# Reshaping a nanobody against a Hymenobacter STAS/SEC14 protein

The target is a STAS/SEC14 domain-containing protein from Hymenobacter, possibly just one domain of it. The site is a helical surface where hydrophobic patches lie among polar and charged side chains.

Target sequence: MMVTSVAIPVGSFKNEAAHLSIHPAGFLHLTWLPGSASGAATRAVFEYILHALHALGYSKVLSDQRQMVPPSNEDTAWYVLDWLPRAAEQGYRYGALVSANHLFARLALHSISQQAMRQSTLVYQHFDREDVAIDWLLAQQ

Starting nanobody: QVQLQESGGGLVQAGGSLRLSCAASGSISDIDLVGWYRQAPGKQREFVAISSLGRTRYAGSVKGRFTISRDNAKNTVYLQMNSLEPEDTAVYYCNVDTILGDYWGQGTQVTVSA

Predicted complex (target, then binder):
């Protein structure tokens, strides 16, 4: 009797925190929605990203943060100390970040990206325009 | 502007222990990411341990031997280093990351002799 590995299906995902799609050029396209989402909804987005990175063998995420409010302190600690190490292990390498319009969110998300790069091989870069962010992301590797 | 001062470094034989302290000139909040990094001669600075809101993460090379902790009343971060090995020899830096910026100490030398 042989146990057969089953491929985990992956497609687009959405909830009240964000929309995620698979871009045909080979990256995950994440768009954060306005307003405060529950911690559960935010973490569900990140868990789906981890599933998708694993299933597709992708290393690139575009994160459109323009409509984000500042993330909660608990979600930030979870992201930096729990999610990021797991994502890096799955081969996540490049994040193109379209900067938040909200000043405090922009500062917080910049700080989080610097923390991520200090503890891993991840490369984050912030952009004001999505088309420039996509061009940069596609040029990596 | 937070100023950080490390202490507790020195020379120790392999298998020994040291406790590093990092005193902050201002309040350290539970939400701030506190950490220890190290840099050996000729190598890049590497992550050792970080903590925020009761969560911790360690580099694989120190897991089970090192423990990060803090004392909020004293605005102090600690690194307890047990079972030290010669490859732990480095300058150890304290770091406090906030949304307004990150702050680093000047470093304290740890030397582990065989």
């Amino acid at each position: 009797m042989m146990v057969t590995s089953v491929a985990i299906p992956v497609g687009s995902f959405k909830n009240e925190a964000a929309h995620l799609s698979i871009h045909p050029a080979g990256f995950l396209h994440l768009t954060w929605l306005p307003g405060s989402a529950s911690g559960a909804a935010t973490r569900a987005v990140f868990e789906y990203i981890l599933h998708a990175l694993h299933a597709l063998g992708y290393s690139k995420v575009l994160s459109d943060q323009r409509q984000m409010v500042p993330p909660s302190n608990e979600d930030t600690a979870w992201y930096v100390l729990d999610w990021l190490p797991r994502a890096a292990e799955q081969g996540y390498r490049y994040g193109a970040l379209v900067s938040a319009n909200h000043l405090f969110a922009r500062l917080a998300l910049h700080s989080i990206s610097q923390q991520a790069m200090r503890q891993s091989t991840l490369v984050y870069q912030h952009f004001d325009r999505e088309d420039v962010a996509i061009d940069w992301l596609l040029a990596q590797q | 502007q937070v100023q950080l001062q490390e202490s507790g470094g020195g020379l120790v034989q392999a298998g020994g222990s040291l406790r590093l302290s990092c005193a902050a000139s201002g309040s350290i909040s539970d939400i701030d990411l506190v950490g220890w990094y190290r840099q050996a001669p000729g190598k890049q600075r590497e992550f050792v341990a970080i903590s925020s809101l009761g969560r911790t993460r360690y580099a694989g090379s120190v897991k089970g031997r090192f423990t990060i902790s803090r004392d909020n009343a004293k605005n102090t971060v600690y690194l307890q280093m047990n079972s030290l090995e010669p490859e732990d020899t480095a300058v150890y830096y304290c770091n406090v990351d906030t949304i307004l910026g990150d702050y680093w100490g000047q470093g304290t030398q740890v030397t582990v002799s065989a």

All structures are computed, and each effect rests on a prediction model's assessment of the interface, with nothing measured. Numbering runs sequentially along each chain, without an antibody scheme.

Initially, the binder's CDR2 loop covers target Ala77 and Leu81, CDR1 reaches Asn73 and Gln115, and CDR3 joins the framework around target Arg118. Each step makes two swaps in the parent, the best design so far.

## Step 1: Ile50 to Phe, Arg55 to Leu

Phenylalanine in place of Ile50 and leucine in place of Arg55 are predicted to destabilize the complex greatly. Both original CDR2 residues touch target Leu81, and Arg55 forms a salt bridge with target Asp82. Crowding or lost charge pairing could be responsible, but the variant cannot be placed reliably. The parent stays.

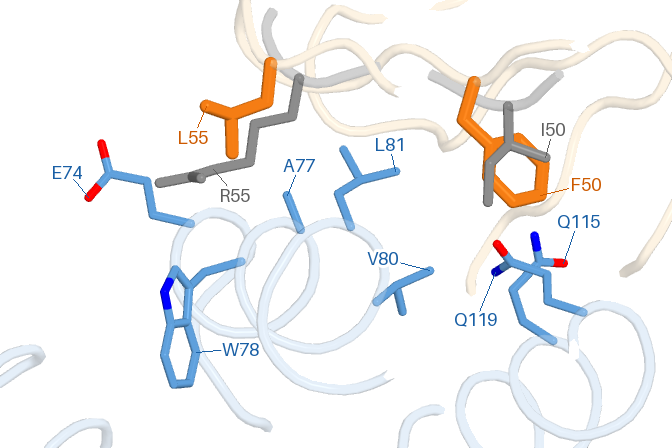
Phe50 and Leu55 near target Ala77 and Leu81, with old side chains gray, new ones orange and target residues blue. The close-ups each come from a single predicted structure, whose polar contacts are dashed; some don't hold up in repeat predictions, and the text doesn't count them.

## Step 2: Ile31 to Val, Ile99 to Leu

Valine in place of Ile31 and leucine in place of Ile99 leave predicted stability about unchanged. In CDR1, valine still meets target Asn73; in CDR3, leucine trades target Phe104 for Leu107 and Ala108. Similar hydrophobic side chains seem interchangeable here, and neither swap is kept.

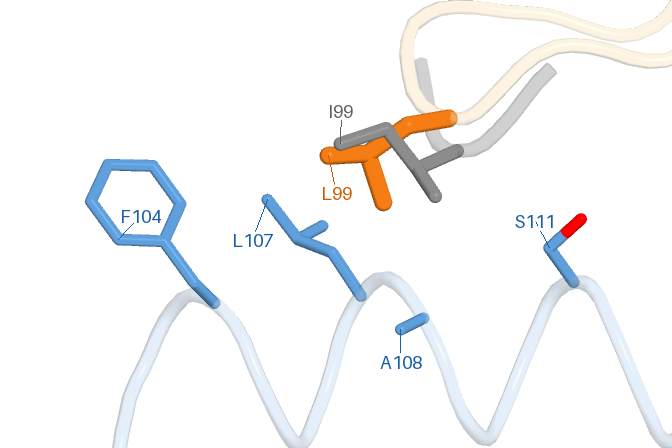
Leucine at 99 beside target Phe104, Leu107 and Ala108.

## Step 3: Ser51 to Asp, Asp97 to Pro

Aspartate in place of Ser51, with proline in place of Asp97, is predicted to destabilize the complex severely. The parent, which stays, grazes target Leu81 with Ser51 and pairs Asp97 with target Arg118. No dependable pose emerges, but charge near a leucine may be costly, and proline may distort CDR3.

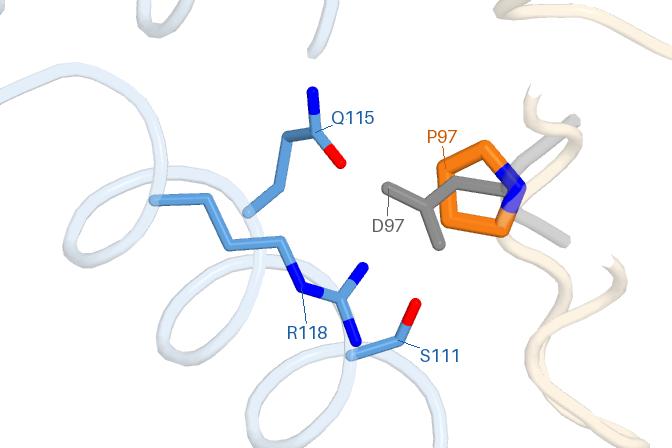
Proline at 97 near target Gln115 and Arg118.

## Step 4: Arg55 and Arg57 to Glu

Glutamate in place of both Arg55 and Arg57 brings a large predicted destabilization and is discarded. In the parent, Arg57 rests on target Pro85 and hydrogen-bonds to Gln119. The variant's placement is uncertain, though two new acids in CDR2 could repel target Asp82, the partner of Arg55.

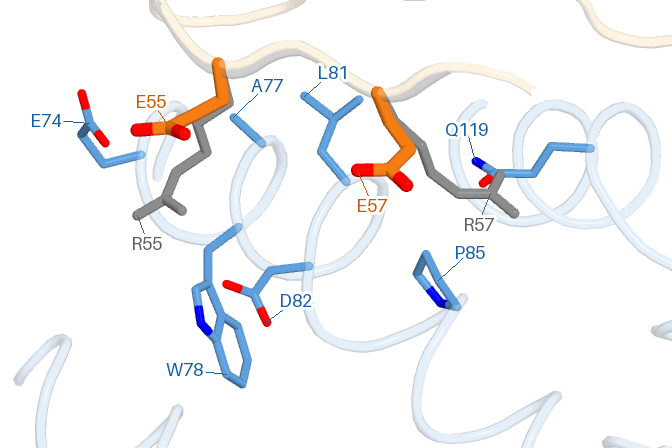
Glutamates at 55 and 57, overlaid on the parent's pose near target Asp82 and Gln119.

## Step 5: Leu53 to Trp, Arg57 to Tyr

Tryptophan in place of Leu53 and tyrosine in place of Arg57 are predicted to destabilize the complex sharply. Binder Leu53 lies against target Asn73, Glu74 and Ala77. Bulky rings may fit poorly along CDR2, although there is no trustworthy pose to confirm this. Both swaps are dropped.

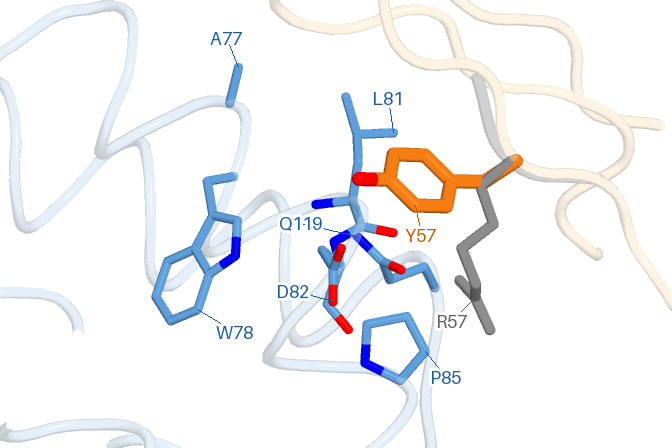
Tyrosine at 57, overlaid on the parent's pose near target Pro85 and Gln119.

## Step 6: Leu33 to Phe, Ser52 to Leu

Phenylalanine in place of Leu33 and leucine in place of Ser52 are predicted to stabilize the complex greatly. In CDR1, Phe33 keeps target Gln115 and exchanges Leu81 for Val80. In CDR2, serine only brushes the target, whereas leucine settles against its Thr76 and Ala77.

Elsewhere, binder Asn95 and Asp97 gain hydrogen bonds to target Arg118 and Gln115, respectively, while Arg55 loses its bridge to target Asp82. Burying more nonpolar surface plausibly drives the gain, though neither swap can claim it alone. This design becomes the parent.

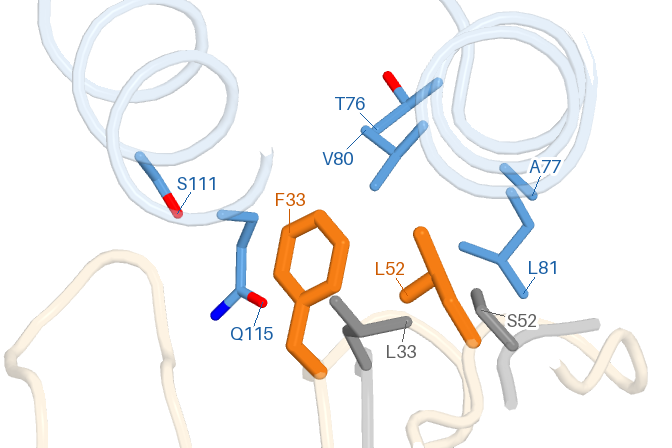
Phenylalanine at 33 and leucine at 52 near target Thr76, Ala77 and Val80.

## Step 7: Phe33 to Ile, Asp102 to Glu

Isoleucine in place of Phe33, with glutamate in place of Asp102, is predicted to destabilize the complex. Glutamate preserves the CDR3 salt bridge to target Arg118, but Ile33 misses target Val80, and binder Arg55 leaves target Ala77 and Trp78. Reduced packing is a likely cause, and the parent stands.

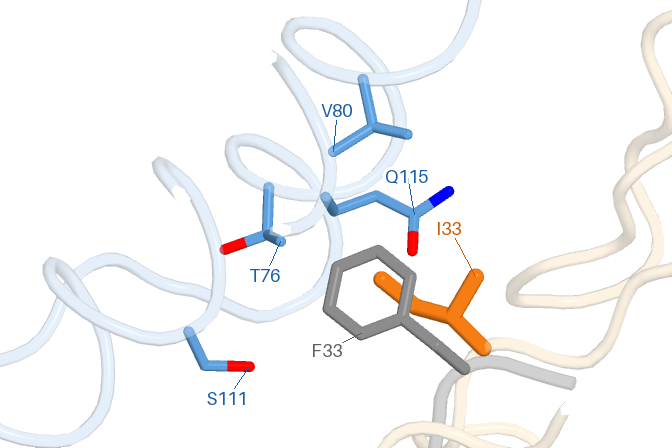
Isoleucine at 33 near target Val80 and Gln115.

## Step 8: Arg55 to Val, Asp102 to Trp

With valine in place of Arg55 and tryptophan in place of Asp102, the complex is predicted to be strongly destabilized. The pose is unresolved, but valine lacks arginine's reach across target Ala77, Trp78 and Leu81, and tryptophan cannot form a salt bridge with target Arg118. Neither is kept.

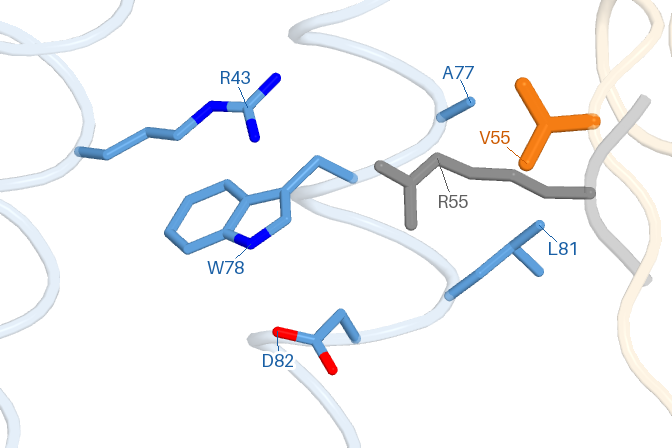
Valine at 55 near target Ala77, Trp78 and Leu81.

## Step 9: Ile31 to Asn, Arg55 to Met

Asparagine in place of Ile31 and methionine in place of Arg55 are predicted to destabilize the complex, so the parent stays. Asn31 adds a hydrogen bond to target Asn73, while Met55 retains arginine's packing and removes a positive charge near target Arg43. These seemingly favorable contacts do not explain the loss.

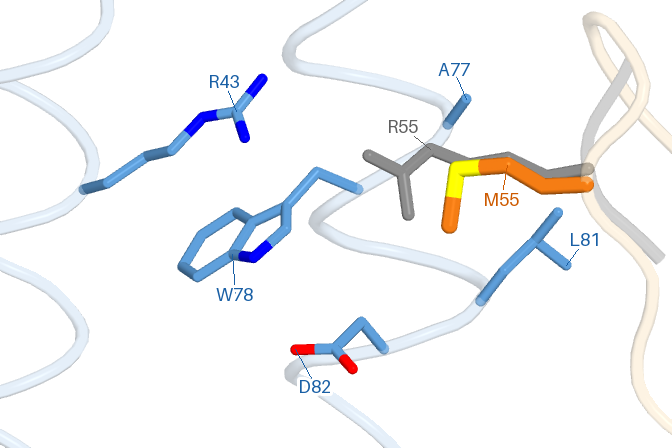
Methionine at 55 near target Arg43, Trp78 and Leu81.

## Step 10: Leu53 to His, Arg57 to Tyr

Histidine in place of Leu53 and tyrosine in place of Arg57 give a steep predicted destabilization and are set aside. The parent's Leu53 touches target Asn73 and Glu74, and its Arg57 spans target Leu81, Pro85 and Gln119. As in step 5, no reliable pose results. The shared tyrosine is suspect, but position 53 changes both times.

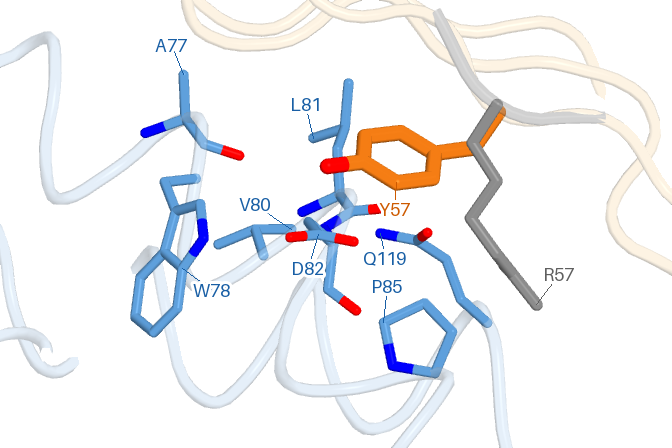
Tyrosine at 57, overlaid on the parent's pose near target Leu81 and Pro85.

## Step 11: Leu52 to Tyr, Arg57 to Leu

Tyrosine in place of Leu52 and leucine in place of Arg57 are predicted to stabilize the complex. Tyr52 still covers target Thr76 and Ala77, while Leu57 keeps target Pro85 but gives up Leu81 and the Gln119 hydrogen bond. Target Gln115 now hydrogen-bonds to binder Tyr37 instead of Asp97 and meets binder Ile50.

A broader ring at 52 and a nonpolar neighbor for proline may both help. The pair is carried forward as the new parent.

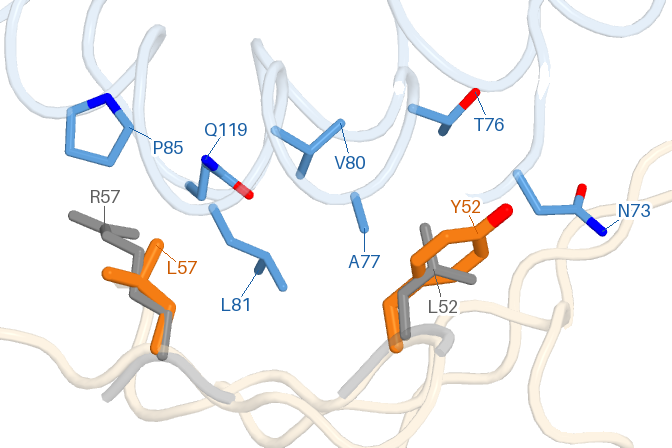
Tyrosine at 52 and leucine at 57 near target Thr76, Ala77 and Pro85.

## Step 12: Ile50 to Asn, Asp97 to Ala

Asparagine in place of Ile50 and alanine in place of Asp97 make little difference to predicted stability. Asn50 stays against target Leu81 and hydrogen-bonds to Gln115 and Gln119, while Ala97 forfeits the salt bridge to target Arg118. Gains may offset losses, or both may be minor. The parent is retained.

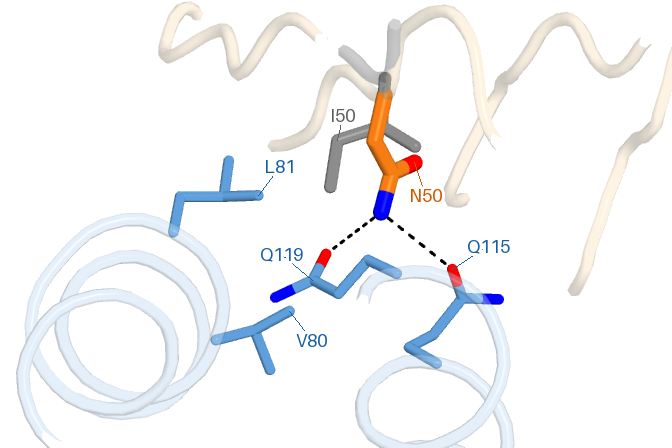
Asparagine at 50 near target Leu81, Gln115 and Gln119.

## Step 13: Leu53 to Phe, Asp97 to His

Phenylalanine in place of Leu53, with histidine in place of Asp97, is predicted to destabilize the complex. Phe53 trades target Ala77 for Glu74, and His97 leaves target Arg118 to hydrogen-bond with Ser111. Binder Arg55 also loses target Ala77. Since step 12 tolerates losing the same salt bridge, disturbed packing may contribute. Neither swap is adopted.

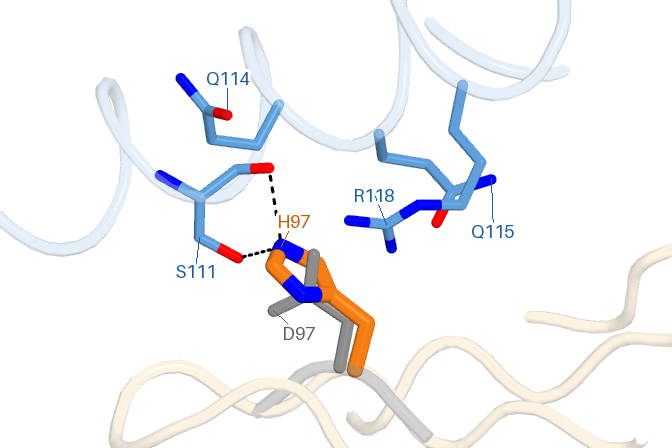
Histidine at 97 near target Ser111 and Arg118.

## Step 14: Phe33 to Thr, Asp97 to Gln

Threonine in place of Phe33 and glutamine in place of Asp97 are predicted to destabilize the complex greatly. Gln97 replaces the salt bridge with hydrogen bonds to target Ser111 and Arg118. Thr33 loses target Val80, echoing step 7 and suggesting that the ring's reach matters. The parent remains.

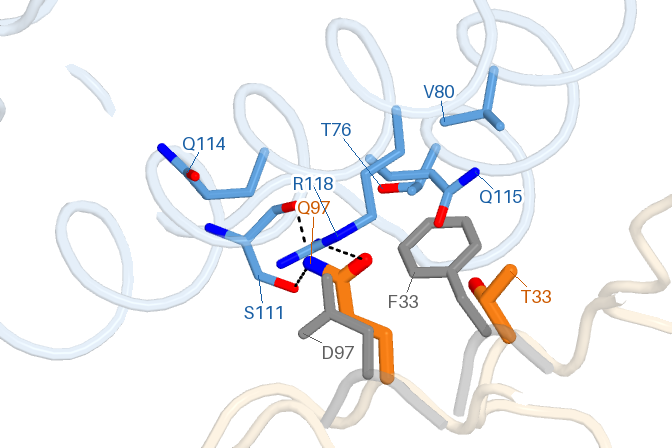
Threonine at 33 and glutamine at 97 near target Val80, Ser111 and Arg118.

## Step 15: Tyr52 to Trp, Asp102 to Glu

Tryptophan in place of Tyr52 and glutamate in place of Asp102 cause a large predicted destabilization and are dropped. Trp52 additionally reaches target Asn73, but binder Ile31 and Leu53 lose target Asn73 and Ala77, respectively. The larger ring may displace its neighbors. Glu102 keeps its salt bridge, yet it also features in step 7 and may share the cost.

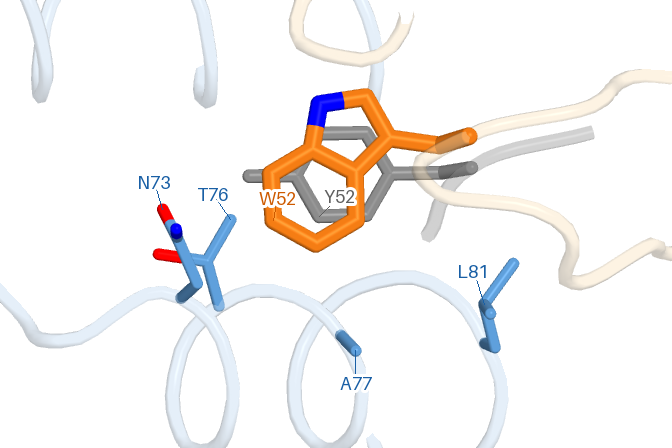
Tryptophan at 52 near target Asn73, Thr76 and Ala77.

## Step 16: Asn95 to Gly, Asp102 to Thr

Glycine in place of Asn95 and threonine in place of Asp102 are predicted to destabilize the complex severely. The parent's Asn95 only skims the target, while its Asp102 pairs with target Arg118. No credible pose is found, but glycine may loosen CDR3, and threonine removes a complementary charge. The parent stays.

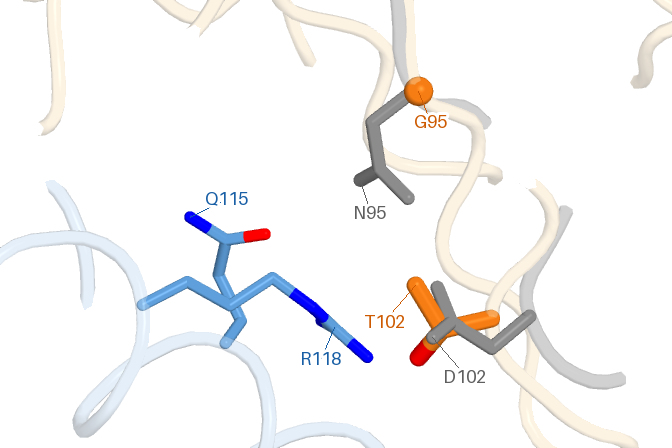
Glycine at 95 and threonine at 102, overlaid on the parent's pose near target Gln115 and Arg118.

## The resulting design

The best design comes from step 11. It carries Phe33, Tyr52 and Leu57, and its complex is predicted to be far more stable than the starting one, with a confidently modelled interface.

Final sequence: QVQLQESGGGLVQAGGSLRLSCAASGSISDIDFVGWYRQAPGKQREFVAISYLGRTLYAGSVKGRFTISRDNAKNTVYLQMNSLEPEDTAVYYCNVDTILGDYWGQGTQVTVSA

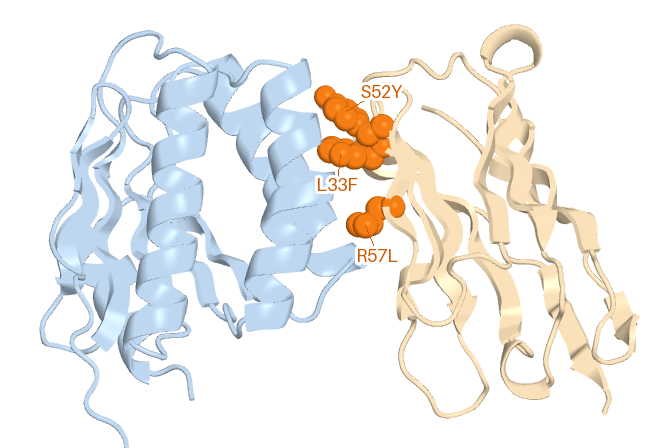
The final complex, with the target pale blue, the binder pale orange and side chains changed from the start as orange spheres.

## What this target wants

The predictions favor broad nonpolar coverage of the helices: phenylalanine at binder position 33 against target Val80 and Gln115, tyrosine or leucine at 52 over target Thr76 and Ala77, and leucine at 57 on target Pro85. They also favor keeping aliphatic side chains at binder positions 31, 53 and 99, and arginine at 55, which in the final model lies across target Ala77 and Leu81 and pairs with Glu74.

Target Arg118 is the charged anchor, held by binder Asp97 and Asp102 and flanked by framework Tyr37 and Trp104. Every variant replacing Asp102 fares worse, whereas alanine at 97 is tolerated alongside asparagine at 50.

On the binder, the predictions discourage smaller residues at 33, tryptophan at 52, rings at 50, 53 or 57, added acids in CDR2, and glycine at 95 or proline at 97. Because the swaps come in pairs, each single-position preference remains an inference.